# Designing a minibinder against human dynactin subunit 5

A cysteine in a loop, with a proline and several acidic residues nearby, marked the binding site on human dynactin subunit 5. The binder was a 67-residue miniprotein with three helices. All structures and effects on binding described here were computed, not measured.

Target sequence: MELGELLYNKSEYIETASGNKVSRQSVLCGSQNIVLNGKTIVMNDCIIRGDLANVRVGRHCVVKSRSVIRPPFKKFSKGVAFFPLHIGDHVFIEEDCVVNAAQIGSYVHVGKNCVIGRRCVLKDCCKILDNTVLPPETVVPPFTVFSGCPGLFSGELPECTQELMIDVTKSYYQKFLPLTQV

Starting binder sequence: GMSDKEFLEVLAFFKGASEETIEKLKKRYQALKKELEKSSDPEERAELKRRIRRLKRVIDFLEAARQ

Predicted structure:
Amino acid sequence: MELGELLYNKSEYIETASGNKVSRQSVLCGSQNIVLNGKTIVMNDCIIRGDLANVRVGRHCVVKSRSVIRPPFKKFSKGVAFFPLHIGDHVFIEEDCVVNAAQIGSYVHVGKNCVIGRRCVLKDCCKILDNTVLPPETVVPPFTVFSGCPGLFSGELPECTQELMIDVTKSYYQKFLPLTQV
Amino acid sequence: GMSDKEFLEVLAFFKGASEETIEKLKKRYQALKKELEKSSDPEERAELKRRIRRLKRVIDFLEAARQ
């Protein structure tokens, strides 16, 4: 479907100087530890747990509704430590995901209702299909598709995935427009 | 491997691709064809042919979706 515009209620979103659009209904815990690098959209009811560790999200990302971005922990003999969570550029995360990864690269598409387990690493240009559960410490190579519960390799992406992800995320941002005043 | 249906579903996410992006892919397609013309190594030629075929499938899907 070619949607000409994706309209949002302007009063429900905060726009930052770098062009990020963040729903007021999202919860950014420890906001001083959260960096959105610009033109990134965070939709309703998302939770970003910057209170646990630093969270960095690149440019032109989309985090759809009710998704949780949570830095992972690791248990040691004397306690628990939380590791920073880094997400690259042009990443599209669909609704209802739990992202407990250590790293997500650039040009990545995470489908609806996914669980990305603790300290997973998603390399550039990979895709996680809807309803996937990645066990802890899964490494998803570039240009691969993972799916299922547990998430396993299920296919390959075209070598032009980077160009396509740039196009879709830029188009999404350009079409994500505030409703006119009424 | 992914079925043809699953591959098309993956591509469906990109069906709104801009004309500018499709043109970039076509330029890459032509560049690969030129590389194939210059290549004499059988393994290199086989890999180039595979890349060309896969890229054409993507371009054809995206052009059809714009119609």
């Amino acid at each position: 479907m070619e949607l000409g515009e994706l309209l949002y209620n302007k009063s429900e979103y905060i726009e930052t100087a770098s062009g990020n659009k963040v729903s007021r209904q999202s919860v950014l815990c420890g906001s001083q530890n959260i960096v959105l690098n610009g033109k990134t959209i965070v939709m309703n009811d998302c939770i970003i747990r910057g209170d646990l560790a630093n969270v960095r999200v690149g440019r032109h990302c989309v985090v759809k509704s009710r998704s949780v971005i949570r830095p992972p922990f690791k248990k040691f003999s004397k306690g628990v430590a939380f590791f920073p969570l880094h997400i690259g550029d042009h990443v599209f995360i669909e609704e209802d995901c739990v992202v407990n990864a250590a790293q997500i690269g650039s040009y990545v598409h995470v489908g609806k209702n996914c669980v990305i387990g603790r300290r997973c690493v998603l390399k550039d240009c990979c895709k996680i299909l809807d309803n996937t559960v990645l066990p802890p410490e899964t490494v998803v190579p570039p240009f691969t598709v993972f799916s299922g519960c547990p998430g396993l390799f299920s296919g390959e992406l075209p070598e032009c995935t980077q160009e396509l992800m740039i196009d879709v995320t830029k188009s999404y941002y350009q079409k994500f427009l505030p409703l006119t005043q009424v | 491997g992914m079925s043809d249906k699953e591959f098309l579903e993956v591509l469906a996410f990109f069906k709104g691709a801009s004309e500018e992006t499709i043109e970039k892919l076509k330029k890459r397609y032509q560049a690969l064809k030129k590389e194939l013309e210059k290549s004499s190594d059988p393994e290199e030629r086989a890999e180039l042919k595979r890349r060309i075929r896969r890229l054409k499938r993507v371009i054809d899907f995206l052009e059809a979706a714009r119609q």

At the start, binder residues L25, L55 and V58 surrounded that cysteine, C160, while R28, R51 and R54 paired with target E163, E159 and E156, respectively. Binder F13 and F14 lay against the target helix bearing M165 and V168. Each trial altered the incumbent, the best binder so far, and was compared with it.

## The hydrophobic surfaces

Trial 1 changed F to M at position 7, V to I at position 10 and F to Y at position 14. The prediction suggested that this variant might well bind as tightly as the incumbent, which stayed. In helix 1, M7 packed against target P158, which F7 had only grazed, and I10 reached target V145 as well as K127. In the loop, Y14 kept the contacts with target L164, M165 and V168, so the added hydroxyl appeared tolerable.

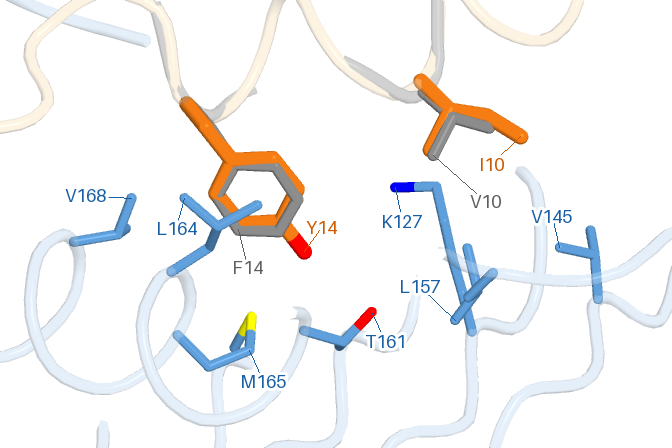
F to Y at position 14 and V to I at position 10, with old side chains gray, new ones orange, and target residues, including K127, V145 and M165, blue. Throughout, dashed lines are the polar contacts of just the one model drawn; some don't hold up in repeat predictions, and the text doesn't count them.

Following M to Y at position 2, in trial 2, the binder was predicted to bind as strongly as before, and methionine remained. The ring traded target V145 for F153, S154 and E156 while keeping G155, apparently an even exchange.

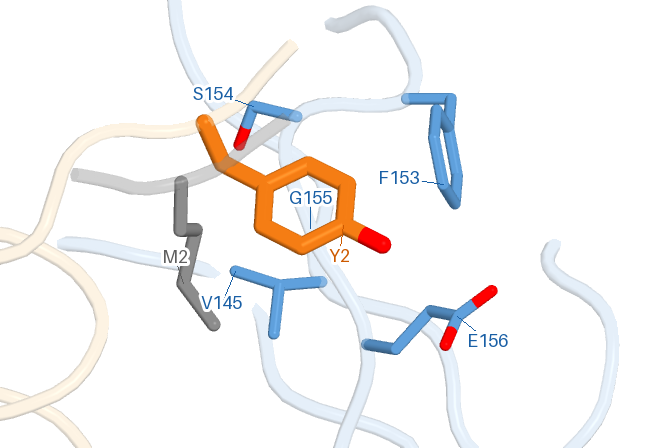
M to Y at position 2, with target V145 and F153 through E156.

In trial 3, V to M at position 58 was predicted to weaken binding and was dropped. This helix 3 valine had rested on target P158 and C160, whereas methionine kept P158 but left C160 for L164. Binder R28 also lost its salt bridge to target E163. A compact, branched side chain probably fitted better beside the cysteine.

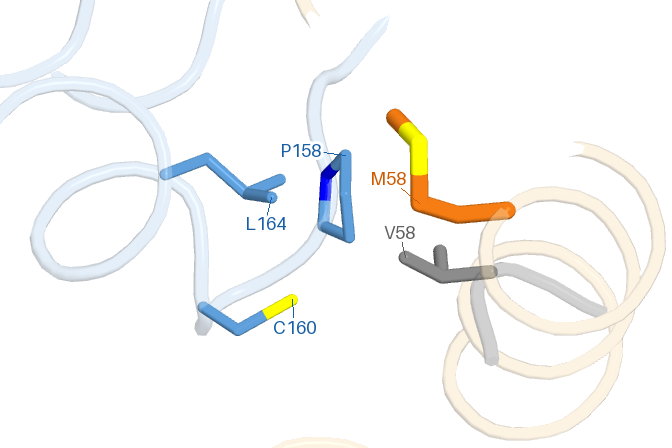
V to M at position 58, with target P158, C160 and L164.

Given F to V at position 14 and L to T at position 55, the trial 4 variant was expected to bind far more weakly than the incumbent and was discarded. It could not be placed reliably on the target. Valine removed the ring covering target L164, M165 and V168, and threonine replaced a leucine that had touched target C160. Either loss of hydrophobic bulk could have been responsible.

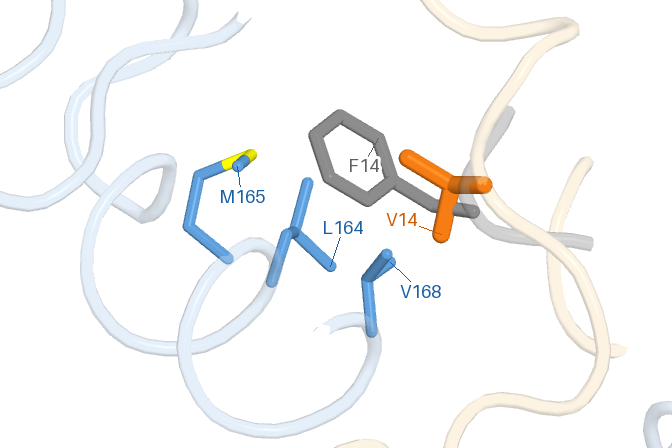
F to V at position 14, with target L164, M165 and V168.

## Charged side chains around the site

Trial 5 changed K to E at position 49. The variant was predicted to gain affinity and became the incumbent. Neither side chain made a lasting target contact from this spot on helix 3. A backbone hydrogen bond appeared between binder G16 and target M1, but no local contact explained the gain.

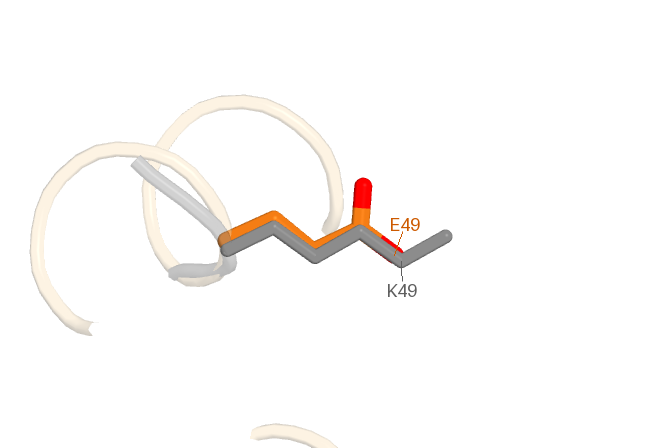
K to E at position 49, with no target residue near enough to show.

Taken alone, R to K at position 54, in trial 6, seemed likely to leave predicted binding level, so arginine stayed. In this incumbent, R54 only brushed target E156, L157 and P158. Lysine formed a salt bridge with E156, and preserving the positive charge may have been enough.

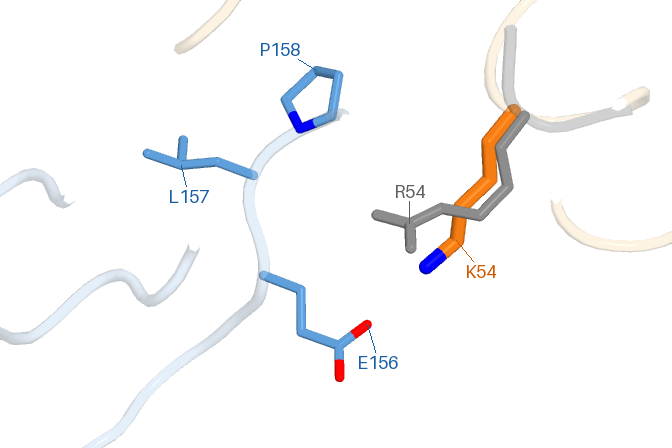
R to K at position 54, with target E156, L157 and P158.

After R to Y at position 28, in trial 7, modelled binding was slightly stronger, and the change was carried forward. The helix 2 arginine had bonded to target E163 and the backbone of E159. Tyrosine instead lay against E159 and hydrogen-bonded to it, perhaps making up for the lost salt bridge with its broad ring.

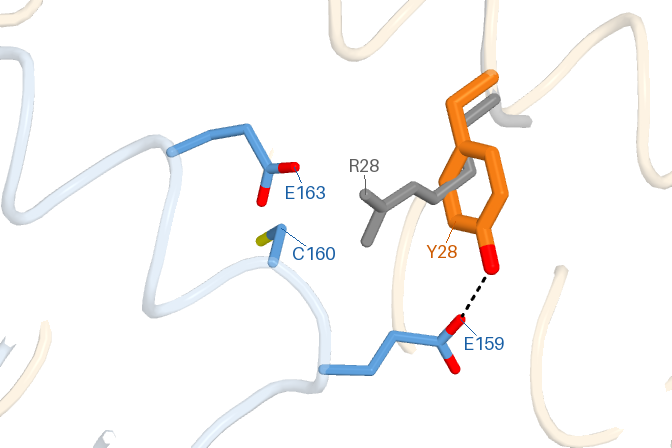
R to Y at position 28, with target E159, C160 and E163.

In trial 8, K to R at position 15 was predicted to leave binding unchanged and was not kept. The loop lysine had only skimmed target M1 and E2, and arginine found no steady partner, suggesting that little depended on either.

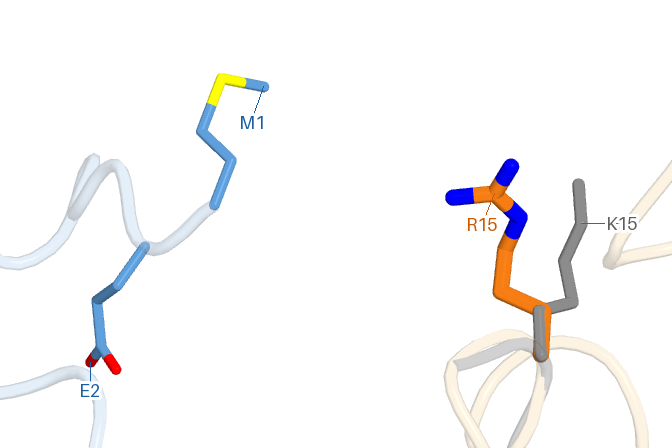
K to R at position 15, with target M1 and E2.

## Helix 1 and the adjoining loop

With L to V at position 11, the trial 9 variant was expected to fall short of the incumbent in binding, and leucine stayed. Its light touch on target P158 vanished, as did packing of binder M2 on target V145 and G155 and of binder V10 on target K127. Leucine may have helped hold helix 1 in position.

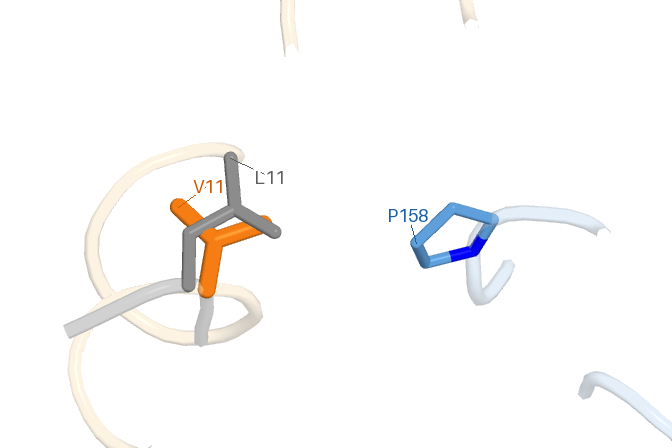
L to V at position 11, with target P158.

Trial 10 changed V to L at position 10 and G to N at position 16. The variant gained slightly in predicted affinity and became the incumbent. The longer leucine kept target K127 and reached the hydrophobic V145 and L157. N16 lost glycine's backbone hydrogen bond to target M1 and only grazed M1, L3 and D167. This trial could not separate the two changes.

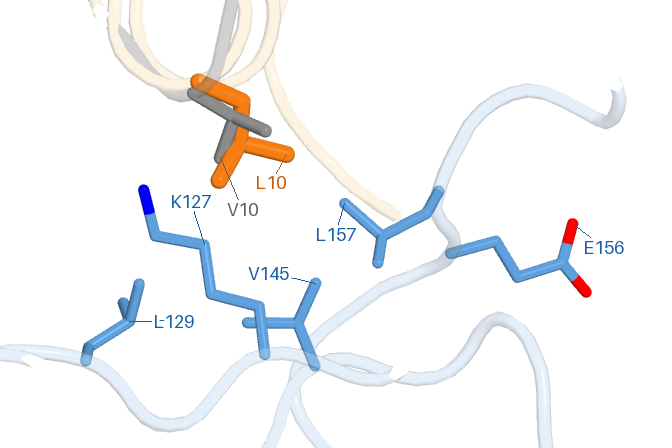
V to L at position 10, with target K127, V145 and L157.

Trial 11 changed F to Y at position 7 and R to S at position 51. The prediction suggested that the variant might well bind less tightly, and it was set aside. Y7 loosened the packing on target P158, while S51 offered target E159 a hydrogen bond in place of arginine's salt bridge and packing. Binder Y28 also lost E159, and binder E47 came near that like charge. Poorer charge pairing was plausible, but neither change was isolated.

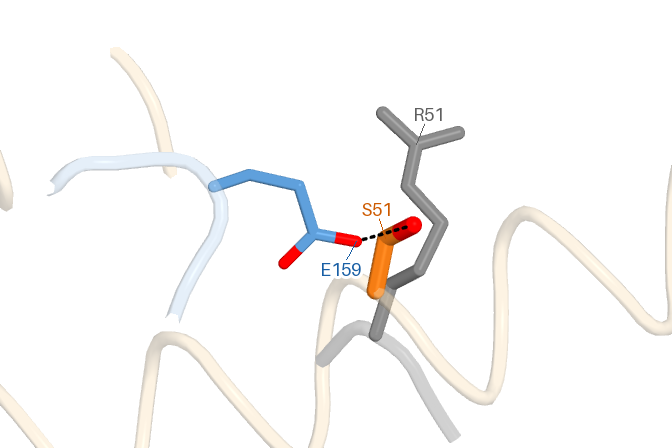
R to S at position 51, with target E159.

Following N to G at position 16, in trial 12, computed binding was as strong as before, so N16 remained. Glycine merely brushed target D167, and asparagine's contacts had been faint too. This pointed to L10 as the source of the slight gain in trial 10.

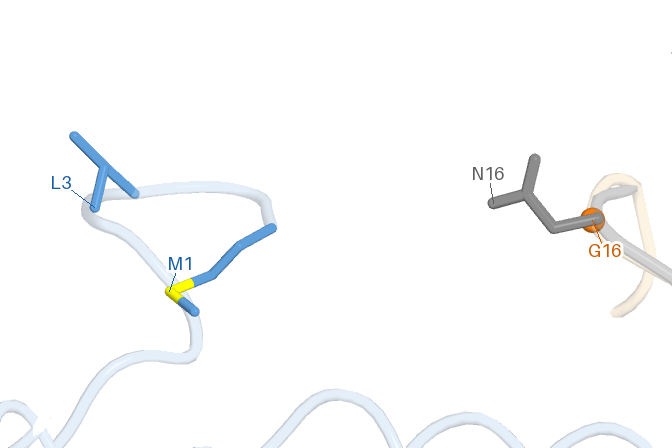
N to G at position 16, with target M1 and L3.

## The acidic edge and the target's N-terminus

In trial 13, L to R at position 32 was predicted to make no difference to binding and was not adopted. Arginine formed a salt bridge from helix 2 to target E159, which leucine had scarcely reached. Binder Y28 meanwhile shifted from E159 to target E163, possibly offsetting the benefit.

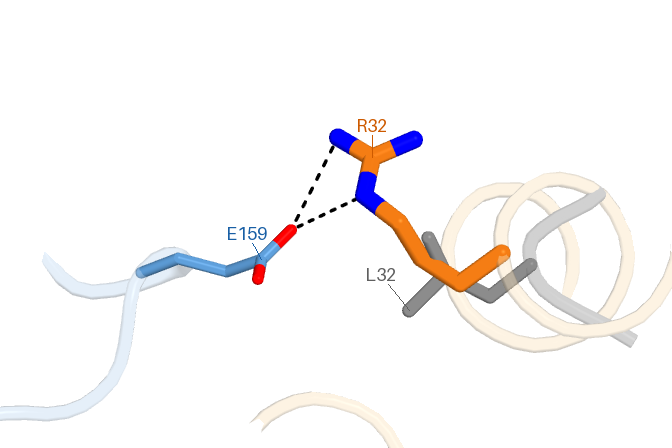
L to R at position 32, with target E159.

Given F to P at position 13, K to R at position 15 and L to R at position 32, the trial 14 variant was expected to equal the incumbent in binding and did not replace it. Proline still packed on target M1 but lost the backbone hydrogen bond there, along with contacts to target F92, H109, M165 and V168. R15 lost the salt bridge that K15 by then made with target E2, while R32 gained one with E159. Despite its broad footprint, F13 seemed dispensable.

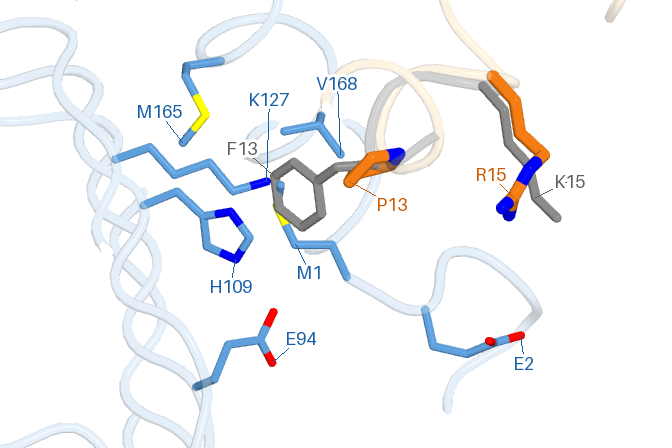
F to P at position 13 and K to R at position 15, with target M1, E2, H109, M165 and V168.

Trial 15 changed F to P at position 13, K to R at position 15 and L to V at position 25. Predicted affinity rose slightly, and all three were carried forward. P13 again touched only target M1, R15 kept the salt bridge to E2, and V25 stayed on C160. Binder T21 and K24 gained contacts with target E163, including a salt bridge from K24. The smaller valine may have let helix 2 settle closer, although it was never tested alone.

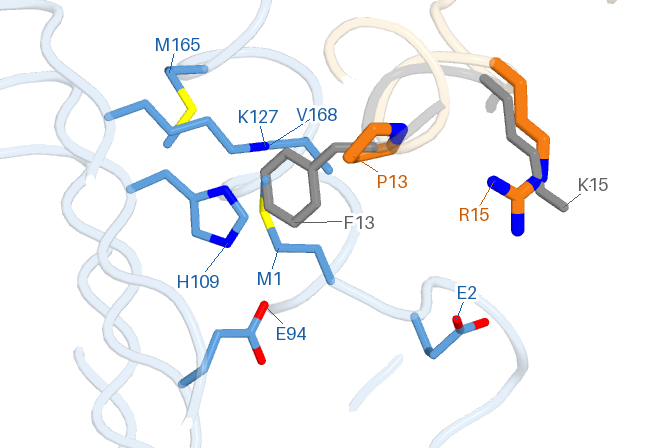
F to P at position 13 and K to R at position 15, with target residues including M1, E2 and V168.

On its own, L to N at position 32, in trial 16, gave a variant predicted to bind about as tightly as the incumbent, which stayed. Asparagine hydrogen-bonded to target E159, where leucine had made little contact, but binder R51 and R50 lost their salt bridges to target E159 and E156. Again, a new bond here seemed to come at the expense of others.

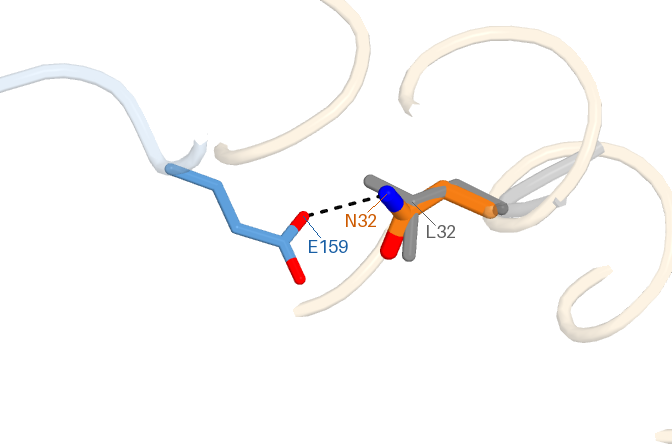
L to N at position 32, with target E159.

After R to H at position 54, in trial 17, modelled binding was weaker, and arginine was retained. Histidine still lay on target P158, but neither it nor binder R50 kept a salt bridge to target E156. Shorter and mostly neutral, it probably could not supply the charge that arginine and lysine had.

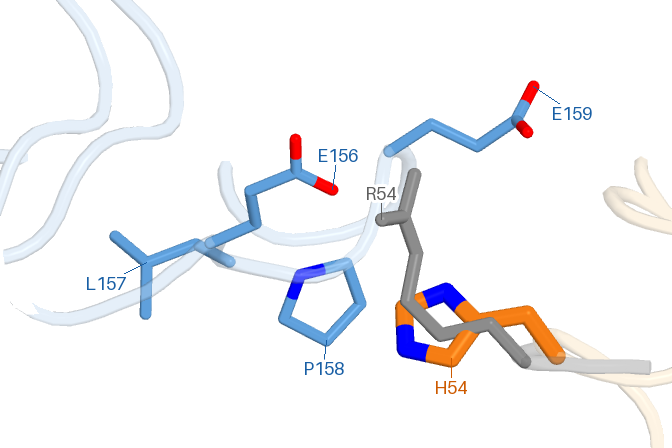
R to H at position 54, with target E156 through E159.

In trial 18, Y to R at position 28 was predicted to leave binding unchanged, so tyrosine stayed. Arginine kept the packing on target C160 and E163, lost E159, and replaced the hydrogen bond to E163 with a salt bridge, while binder K24 and R54 lost their own salt bridges. Tyrosine's slight advantage in trial 7 apparently depended on its surroundings.

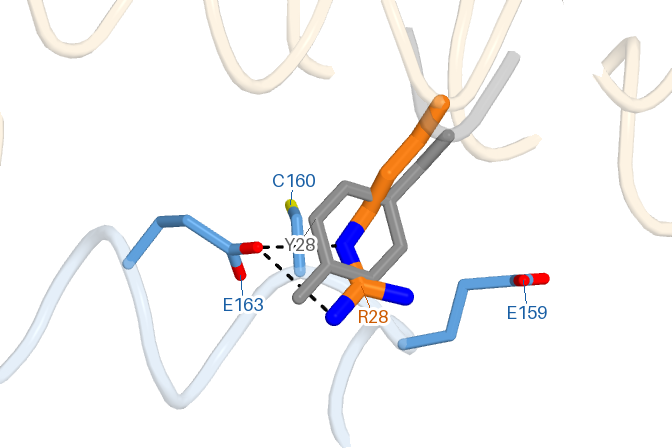
Y to R at position 28, with target E159, C160 and E163.

## The whole interface

The best design came from trial 15 and was predicted to bind far more strongly than the start. It differed by carrying L10, P13, R15, N16, V25, Y28 and E49.

Final binder sequence: GMSDKEFLELLAPFRNASEETIEKVKKYYQALKKELEKSSDPEERAELERRIRRLKRVIDFLEAARQ

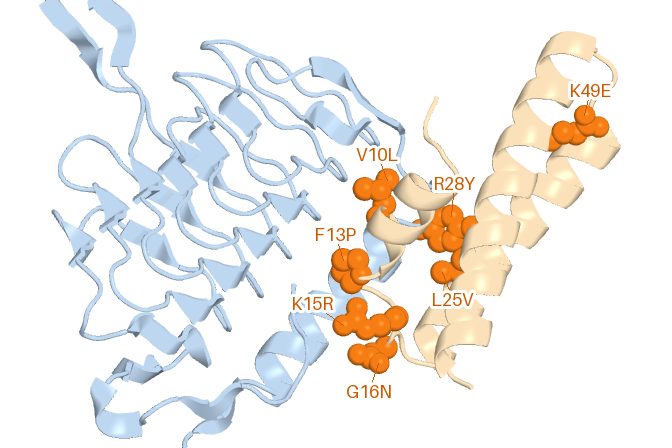
The final complex, with the target pale blue, the binder pale orange and side chains that differ from the start as orange spheres.

The predictions favored hydrophobic packing around target P158 and C160, supplied by binder V25, L55 and V58. They also appeared to favor an aromatic ring at binder position 14 against target L164, M165 and V168, and leucines at positions 10 and 11. Along the acidic edge, the preferred design set long, positive side chains against target glutamates: R50 and R54 at E156, R51 at E159 and K24 at E163. The small, polar S18 and T21, never varied, hydrogen-bonded to target D167. Binder position 28 accepted tyrosine or arginine, and positions 2, 13, 15, 16 and 32 tolerated the alternatives tried.

The predictions argued against methionine at binder position 58, valine at 11, histidine at 54, tyrosine at 7 combined with serine at 51 and, most strongly, valine at 14 combined with threonine at 55.